The surface this nanobody covers on its target, a RanBP2-type domain-containing protein from fabids, combines a short helical turn, several strands and the loops between them. It offers a mix of hydrophobic side chains, charged groups and exposed backbone.

Target sequence: MSSRITDDNHWSCEQCTYANVRSATACQMCIRVFTREGNDLVATQKISLAEALSGCTVNLTTLDGRNLTIIVNNVVHPEYEEVVPREGMPLPKDPTKKGNLRIKFNIKFPPRLNADQKSGLKKVLAA

Starting nanobody: QVQLVESGGGLVQAGGSLRLSCAASGFTIDYGLIRWYRQAPGKEREWVAAIIPSLDYTYYADSVKGRFTISRDNAKNTVYLQMNSLKPEDTAVYYCNVEIEHDDNPPKQYWGQGTQVTVSA

Backbone model:
Amino acid sequence: MSSRITDDNHWSCEQCTYANVRSATACQMCIRVFTREGNDLVATQKISLAEALSGCTVNLTTLDGRNLTIIVNNVVHPEYEEVVPREGMPLPKDPTKKGNLRIKFNIKFPPRLNADQKSGLKKVLAA
Amino acid sequence: QVQLVESGGGLVQAGGSLRLSCAASGFTIDYGLIRWYRQAPGKEREWVAAIIPSLDYTYYADSVKGRFTISRDNAKNTVYLQMNSLKPEDTAVYYCNVEIEHDDNPPKQYWGQGTQVTVSA
Repeated sequence: MSSRITDDNHWSCEQCTYANVRSATACQMCIRVFTREGNDLVATQKISLAEALSGCTVNLTTLDGRNLTIIVNNVVHPEYEEVVPREGMPLPKDPTKKGNLRIKFNIKFPPRLNADQKSGLKKVLAA
Repeated sequence: QVQLVESGGGLVQAGGSLRLSCAASGFTIDYGLIRWYRQAPGKEREWVAAIIPSLDYTYYADSVKGRFTISRDNAKNTVYLQMNSLKPEDTAVYYCNVEIEHDDNPPKQYWGQGTQVTVSA
């Protein structure tokens, strides 16, 4: 990526802070389904706090157009990653081997909770 | 708004070549994930090739490896599919696709209208 950030020619995305060219009508970084970490592909899924605590199902389309459904039964903490073996990029030295698809999570917290919600959460979580 | 327009299809003899174009607007292809699909009559749509321009990465279905090459021209905001050594089995409508995540909505896929490729024996 060769562009430089300037206030006159770019706007910053509120979600990811990427500096977009003035003519872009949507954040160009956010339209990416995958990013890369070495030989791994990385997809970021937005889930609610309820899904993070109680489980979620991830549906995504691989590079080759297959639909994957991944059931996440674990509590999803901020650093949690779900790893799908051999769905990443070919290794440079051995193209018959692939890195992984790593699914990261962006957990959306509710901005407010009413008294009943707070009381229920304290009961369930033993707080 | 996001638009994809395919062109370059036509009738060609087996062993021949065609180059398809996918002209994009509403997003910059350098940051997109662009795929080519095809659909033969009576069959389900199948994936053919993908390009992630920012990662300099291309990936191909086994049935077209070595014969098809996906590429881009960032100045024209266009993705290409060079199809060589064409076979009657390659006869299909070819579609360009991009997947985009809008803010708090699930990712959405956008499709072009398609371009017909017919390979005669």

Residues are numbered sequentially along each chain, not by an antibody scheme. At the start, the binder's CDR1 loop meets the target around Q28 to F34 and T61 to L63. CDR2 reaches target R32, R36, L63, M89, P90 and K98, while CDR3 touches I31, V33, K46 and T61.

All structures and outcomes here come from computation, and none has been measured in an experiment. Each mutant is built on the best design so far, the baseline, and compared with it.

## Mutant 1: S54E

Problem: What does S54E, an acidic substitution in CDR2, do?

Solution: It scores far below the baseline. Binder S54 hydrogen bonds to target R32, and glutamate might seem a natural partner for that arginine, yet the mutant has no reliable modelled pose. The longer side chain may not fit here.

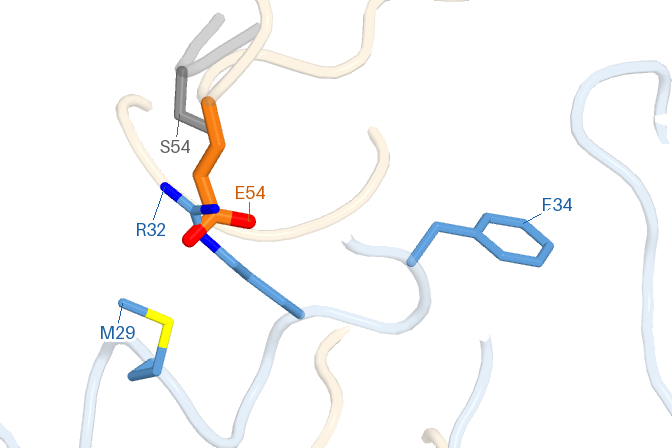
S54E laid onto the earlier pose near target M29, R32 and F34, with the old side chain gray, the new one orange and target residues blue. Only one of the repeated predictions is pictured each time, with dashes for its possible hydrogen bonds; the text follows the consensus of the predictions, so the two can differ.

## Mutant 2: D104Y

Problem: How does CDR3 respond when D104Y trades an acid for an aromatic ring?

Solution: The substitution is predicted to be beneficial and enters the baseline. Binder D104 only grazes target K46 and K108, and Y104 only grazes Q45. The pose shifts, however: binder R35 now rests against target T61, and binder H102 contacts target I31 and hydrogen bonds to the R32 backbone. The gain probably comes from this resettling.

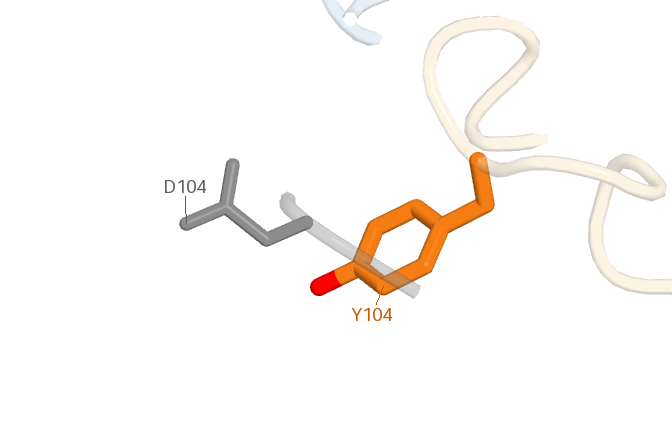
D104Y, with the old binder laid onto the new pose and no target residue close enough to draw.

## Mutant 3: Y31S

Problem: What happens when Y31S shrinks a CDR1 side chain?

Solution: It is computed to be strongly unfavorable. Binder Y31 hydrogen bonds to target Q28 and lies against Q28 and I31, whereas the serine mutant cannot be placed with confidence. This particular baseline seems to depend on those contacts.

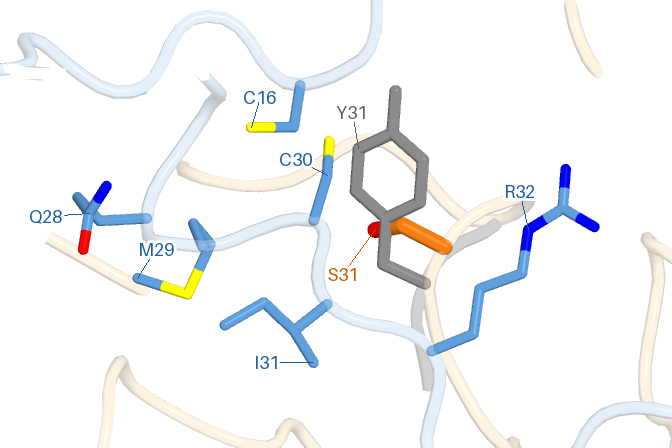
Y31S near target Q28, M29, I31 and R32.

## Mutant 4: L33K

Problem: How does L33K, which adds a positive charge to CDR1, fare?

Solution: It scores far below the baseline. Binder L33 sits against target V33, F34 and L63, and with lysine no convincing complex emerges. Burying a charge in that hydrophobic patch would cost it contact with water and likely offer little in return.

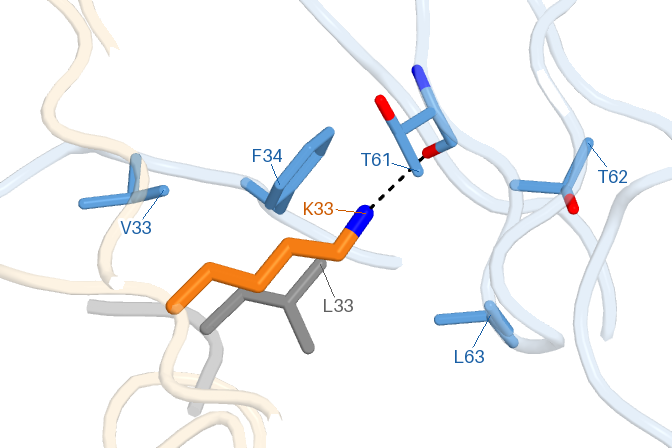
L33K among target V33, F34, T61, T62 and L63.

## Mutant 5: N105G

Problem: What follows when N105G removes a CDR3 side chain?

Solution: The change is predicted to be highly deleterious. Binder N105 hydrogen bonds to the backbone of target T57 and N59 and touches V58. With glycine the pose becomes uncertain, plausibly because these contacts disappear and the loop grows more flexible.

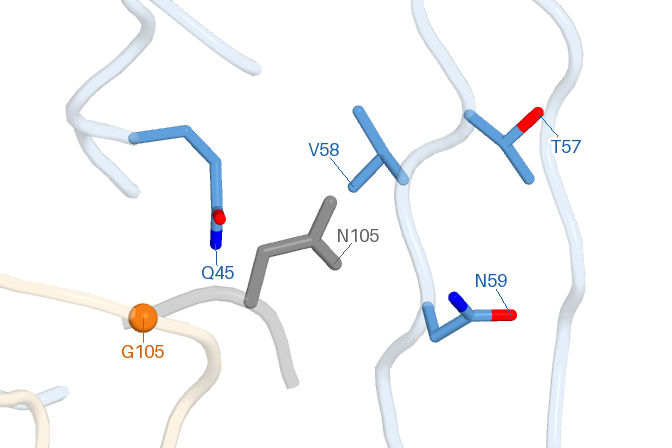
N105G laid onto the earlier pose, with target Q45, T57, V58 and N59.

## Mutant 6: L55Q

Problem: Does the polar substitution L55Q in CDR2 help or hurt?

Solution: It scores far below the baseline. Binder L55 leans on target R36, and the glutamine mutant finds no dependable pose. Arginine has a hydrocarbon stem beneath its charged tip, which may favor a nonpolar neighbor.

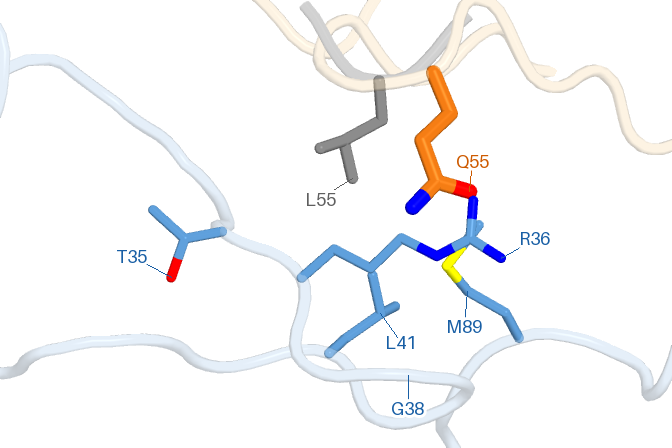
L55Q laid onto the earlier pose, with target T35, R36, L41 and M89.

## Mutant 7: L55I+E101K

Problem: What comes of L55I+E101K, a leucine isomer in CDR2 paired with a charge reversal in CDR3?

Solution: The pair is computed to be favorable, and both are carried forward. Binder I55 keeps the contact with target R36. Where E101 only brushes target C30 and I31, K101 lies along I31, R32 and V33 and forms a backbone-to-backbone hydrogen bond with I31. Some contacts lapse, including binder L33 with target L63 and binder Y59 with target D64. The lysine makes the more visible change, but neither substitution is tested alone.

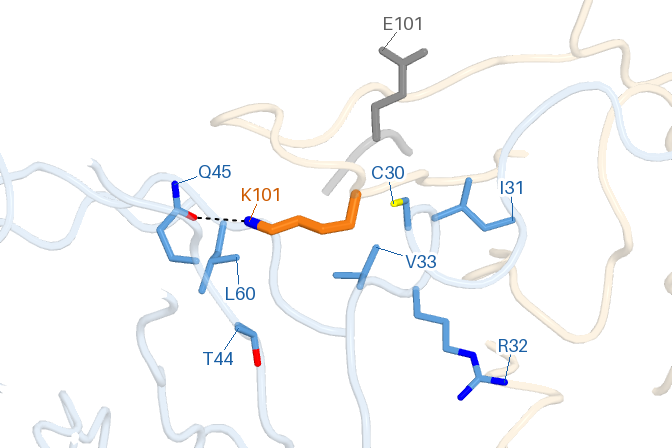
E101K near target C30, I31, R32, V33 and T44.

## Mutant 8: Y57R+D103S

Problem: How does Y57R+D103S, which makes CDR2 and CDR3 more positive, compare?

Solution: It is predicted to be strongly deleterious, with no trustworthy pose. In the baseline, binder Y57 covers target L63, M89 and P90, and binder D103 forms a salt bridge with target K46. A charge on the hydrophobic patch, the lost salt bridge, or both could be responsible.

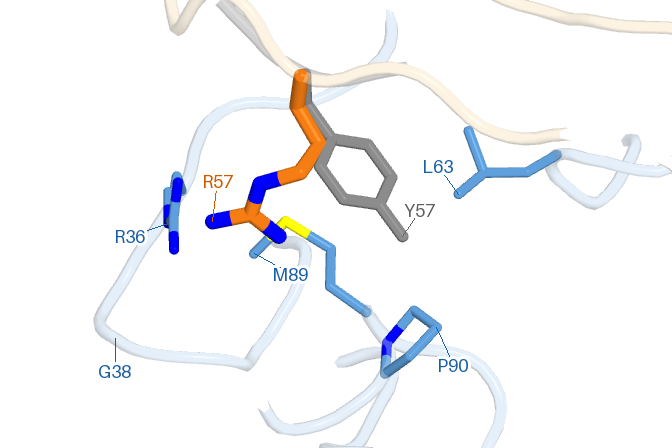
Y57R laid onto the earlier pose, with target R36, L63, M89 and P90.

## Mutant 9: R35Q+D103E

Problem: What if R35Q+D103E neutralizes a CDR1 charge and lengthens a CDR3 acid?

Solution: The mutant scores far below the baseline and adopts a different pose. Binder E103 preserves the salt bridge to target K46. Binder R35, though, hydrogen bonds to the backbone of target T61, T62 and L63, and Q35 makes no consistent contact. That loss is the likelier cause, although E103 may contribute.

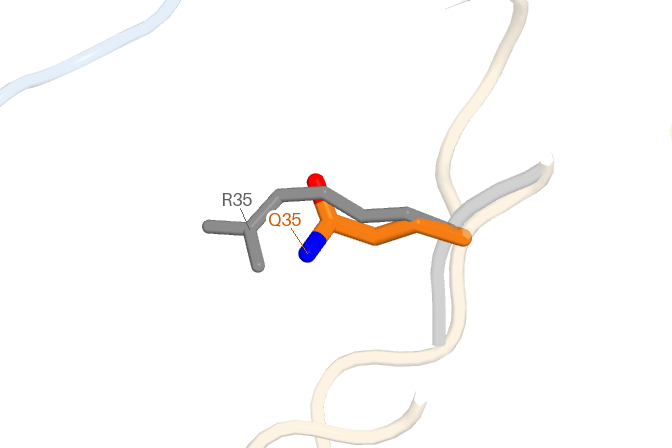
R35Q, with the old binder laid onto the new pose and no target residue near enough to show.

## Mutant 10: Y31S

Problem: What does Y31S do in CDR1 of the present baseline?

Solution: This time it scores above the baseline and is kept. Binder Y31 rests on target Q28, I31 and R32. S31 still touches Q28 and I31, and adds hydrogen bonds to the Q28 backbone and to R32. Binder framework residue W47 also gains contact with target L63. Only L55I+E101K separates this from mutant 3, so that pair may steady the complex enough for a small polar residue to pay off.

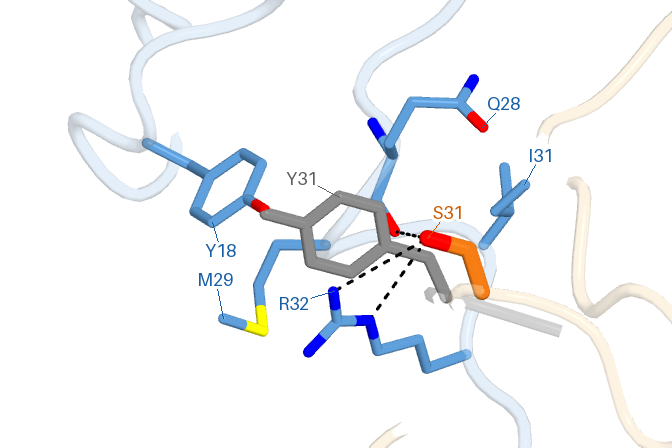
Y31S near target Y18, Q28, M29, I31 and R32.

## Mutant 11: E99L+P107V

Problem: How does CDR3 take the branched hydrophobic residues of E99L+P107V?

Solution: The combination is computed to be very unfavorable. Binder E99 and P107 both touch target V33, and P107 also meets L60. Nonpolar replacements look reasonable there, yet the mutant has no well-defined pose. The contacts do not explain this or single out either substitution.

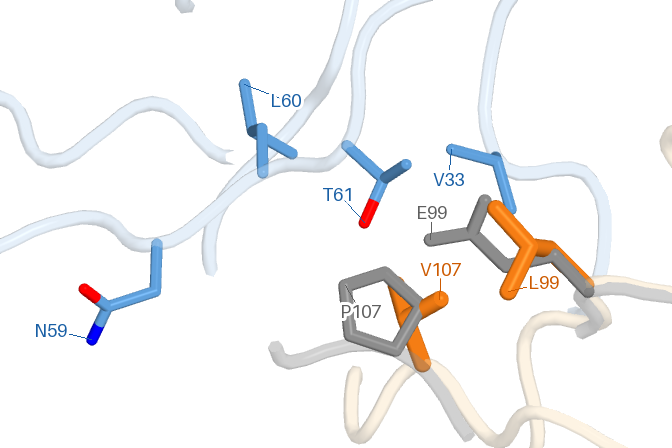
E99L+P107V laid onto the earlier pose, with target V33, N59, L60 and T61.

## Mutant 12: Y57F+P107N

Problem: What is the effect of Y57F+P107N, which removes a CDR2 hydroxyl and a CDR3 proline?

Solution: It is predicted to be beneficial and becomes the baseline. Binder F57 covers target L63, M89 and P90 as tyrosine does, suggesting that the ring is what this patch needs. N107 only skims target V33, giving up proline's packing on V33 and L60, and binder W47 and I52 stop packing against target L63. These changes are mostly losses, so they leave the gain unexplained.

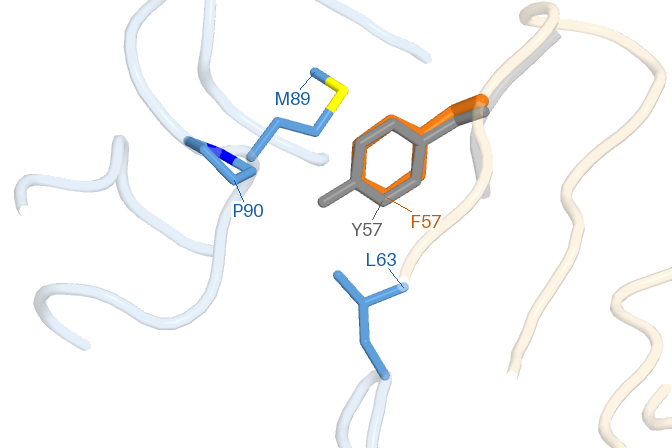
Y57F beside target L63, M89 and P90.

## Mutant 13: F27Y+Y59K

Problem: Where does F27Y+Y59K, spanning CDR1 and CDR2, land?

Solution: It scores below the baseline. Binder F27 is marginal to the interface, and Y27 makes no lasting contact. Binder Y59 touches target L63 and P90 and hydrogen bonds to K98, while K59 keeps only L63 and brings its positive charge close to K98. Repulsion is a plausible cause, though binder S31 also loses its hold on target R32.

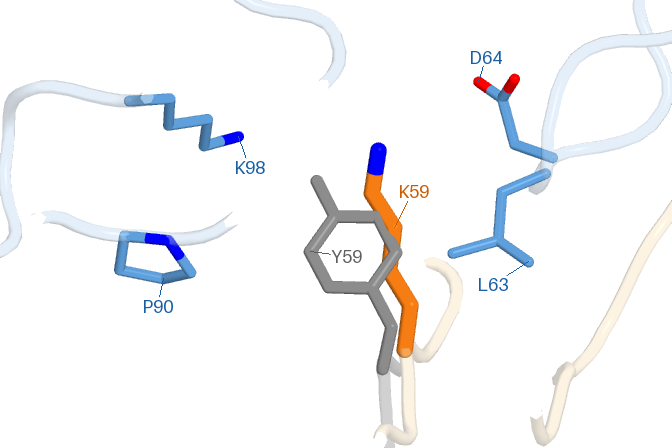
Y59K near target L63, D64, P90 and K98.

## Mutant 14: K101Y

Problem: What does an aromatic ring do in CDR3 as K101Y?

Solution: It is predicted to be highly deleterious. Binder K101 pairs its backbone with target I31 and hydrogen bonds to the T44 backbone. Y101 instead pairs with C30 and leans on R32. The pose shifts, and binder T28 and D30 lose their links to target Q28 and R32, respectively. The bulky ring may push the loops out of register.

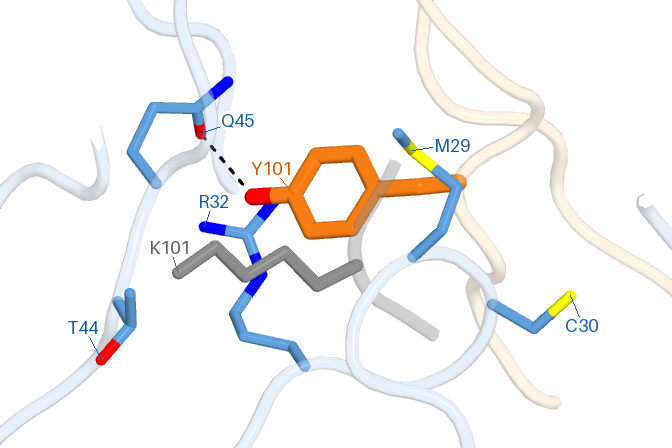
K101Y, with the old binder laid onto the new pose near target M29, C30, R32, T44 and Q45.

## Mutant 15: F27I

Problem: How does F27I, an aromatic-to-aliphatic swap in CDR1, score?

Solution: It is predicted to be about neutral, and the baseline stays. Binder F27 only brushes target Q28 and I31, and I27 has no steady partner, so this side chain probably contributes little. Nearby, binder T28 and S31 lose some contact with target Q28 and R32 at no clear cost.

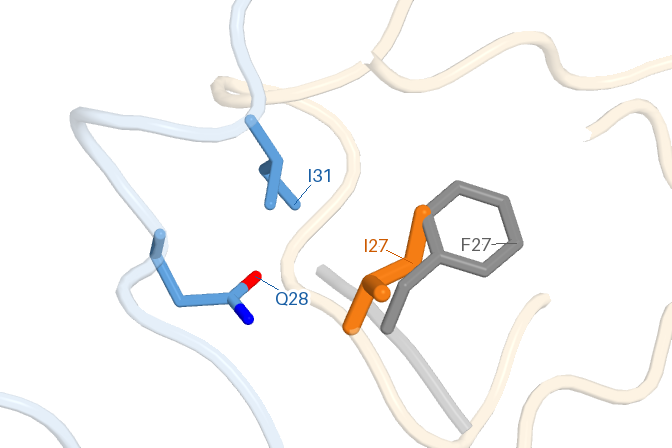
F27I near target Q28 and I31.

## Mutant 16: R35S

Problem: What happens when R35S puts a small polar residue in CDR1?

Solution: It scores far below the baseline, with no reliable pose. Serine is presumably too short to reach the backbone of target T61, T62 and L63, where arginine can donate hydrogen bonds. Unlike mutant 9, this isolates the importance of binder R35.

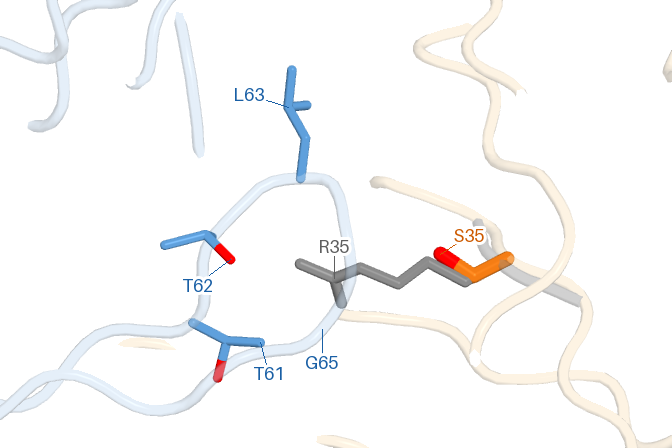
R35S laid onto the earlier pose, with target T61, T62, L63 and G65.

## Mutant 17: F27L+R35P

Problem: How does the CDR1 pair F27L+R35P fare?

Solution: It is computed to be strongly unfavorable, and the binder's placement is uncertain. Binder F27 hardly engages the target, so suspicion falls mainly on R35P. Proline cannot donate arginine's hydrogen bonds to the target backbone and may also distort the binder's own.

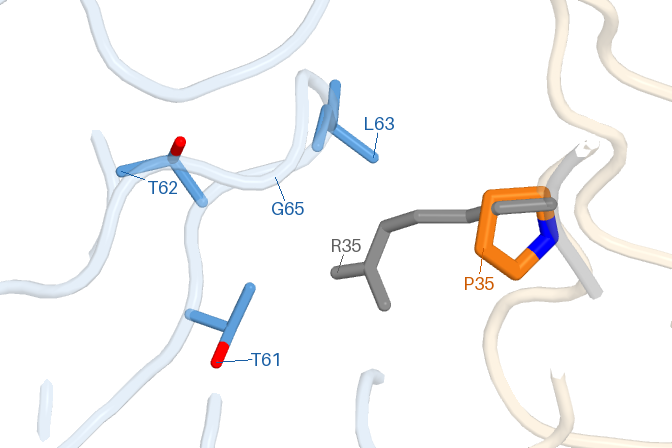
R35P laid onto the earlier pose, with target T61, T62, L63 and G65.

## What this target wants

The best design is mutant 12, which carries Y31S+L55I+Y57F+E101K+D104Y+P107N. It scores far above the start, and its interface is predicted with confidence.

Final sequence: QVQLVESGGGLVQAGGSLRLSCAASGFTIDSGLIRWYRQAPGKEREWVAAIIPSIDFTYYADSVKGRFTISRDNAKNTVYLQMNSLKPEDTAVYYCNVEIKHDYNPNKQYWGQGTQVTVSA

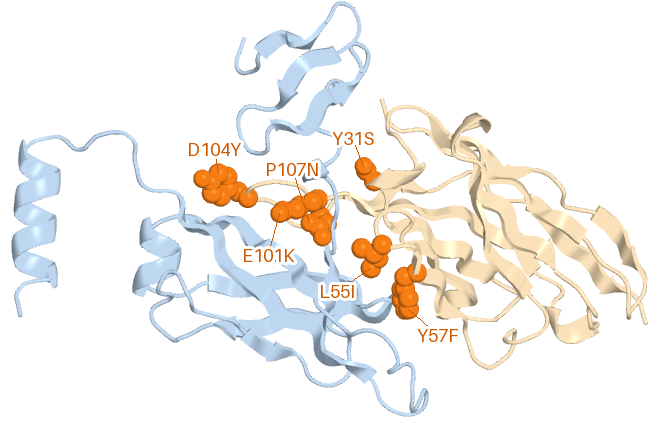
The final complex, with the target pale blue, the binder pale orange and side chains that differ from the start as orange spheres.

The predictions favor arginine at binder position 35, bonded to the target backbone from T61 to L63. They also favor nonpolar side chains nearby: leucine at 33 against target V33 and F34, leucine or isoleucine at 55 against R36, and an aromatic ring at 57 over L63, M89 and P90. Binder Y59 adds packing and a hydrogen bond to target K98.

Along target Q28 to R32, the favored binder residues are serine at 54, lysine at 101 and, once L55I+E101K is present, serine at 31. Binder D30 and D103 form salt bridges with target R32 and K46, and binder Y104 ends up against target K46, I47 and K108. Binder position 27 appears to matter little.

The predictions argue against replacing binder R35, or introducing lysine at 33, glutamate at 54, glutamine at 55, tyrosine at 101 or glycine at 105. Positive charges at 57 and 59 also look unfavorable, though that evidence comes only from paired substitutions. These preferences can depend on the rest of the binder, so a substitution disfavored on one baseline may deserve another try on a later one.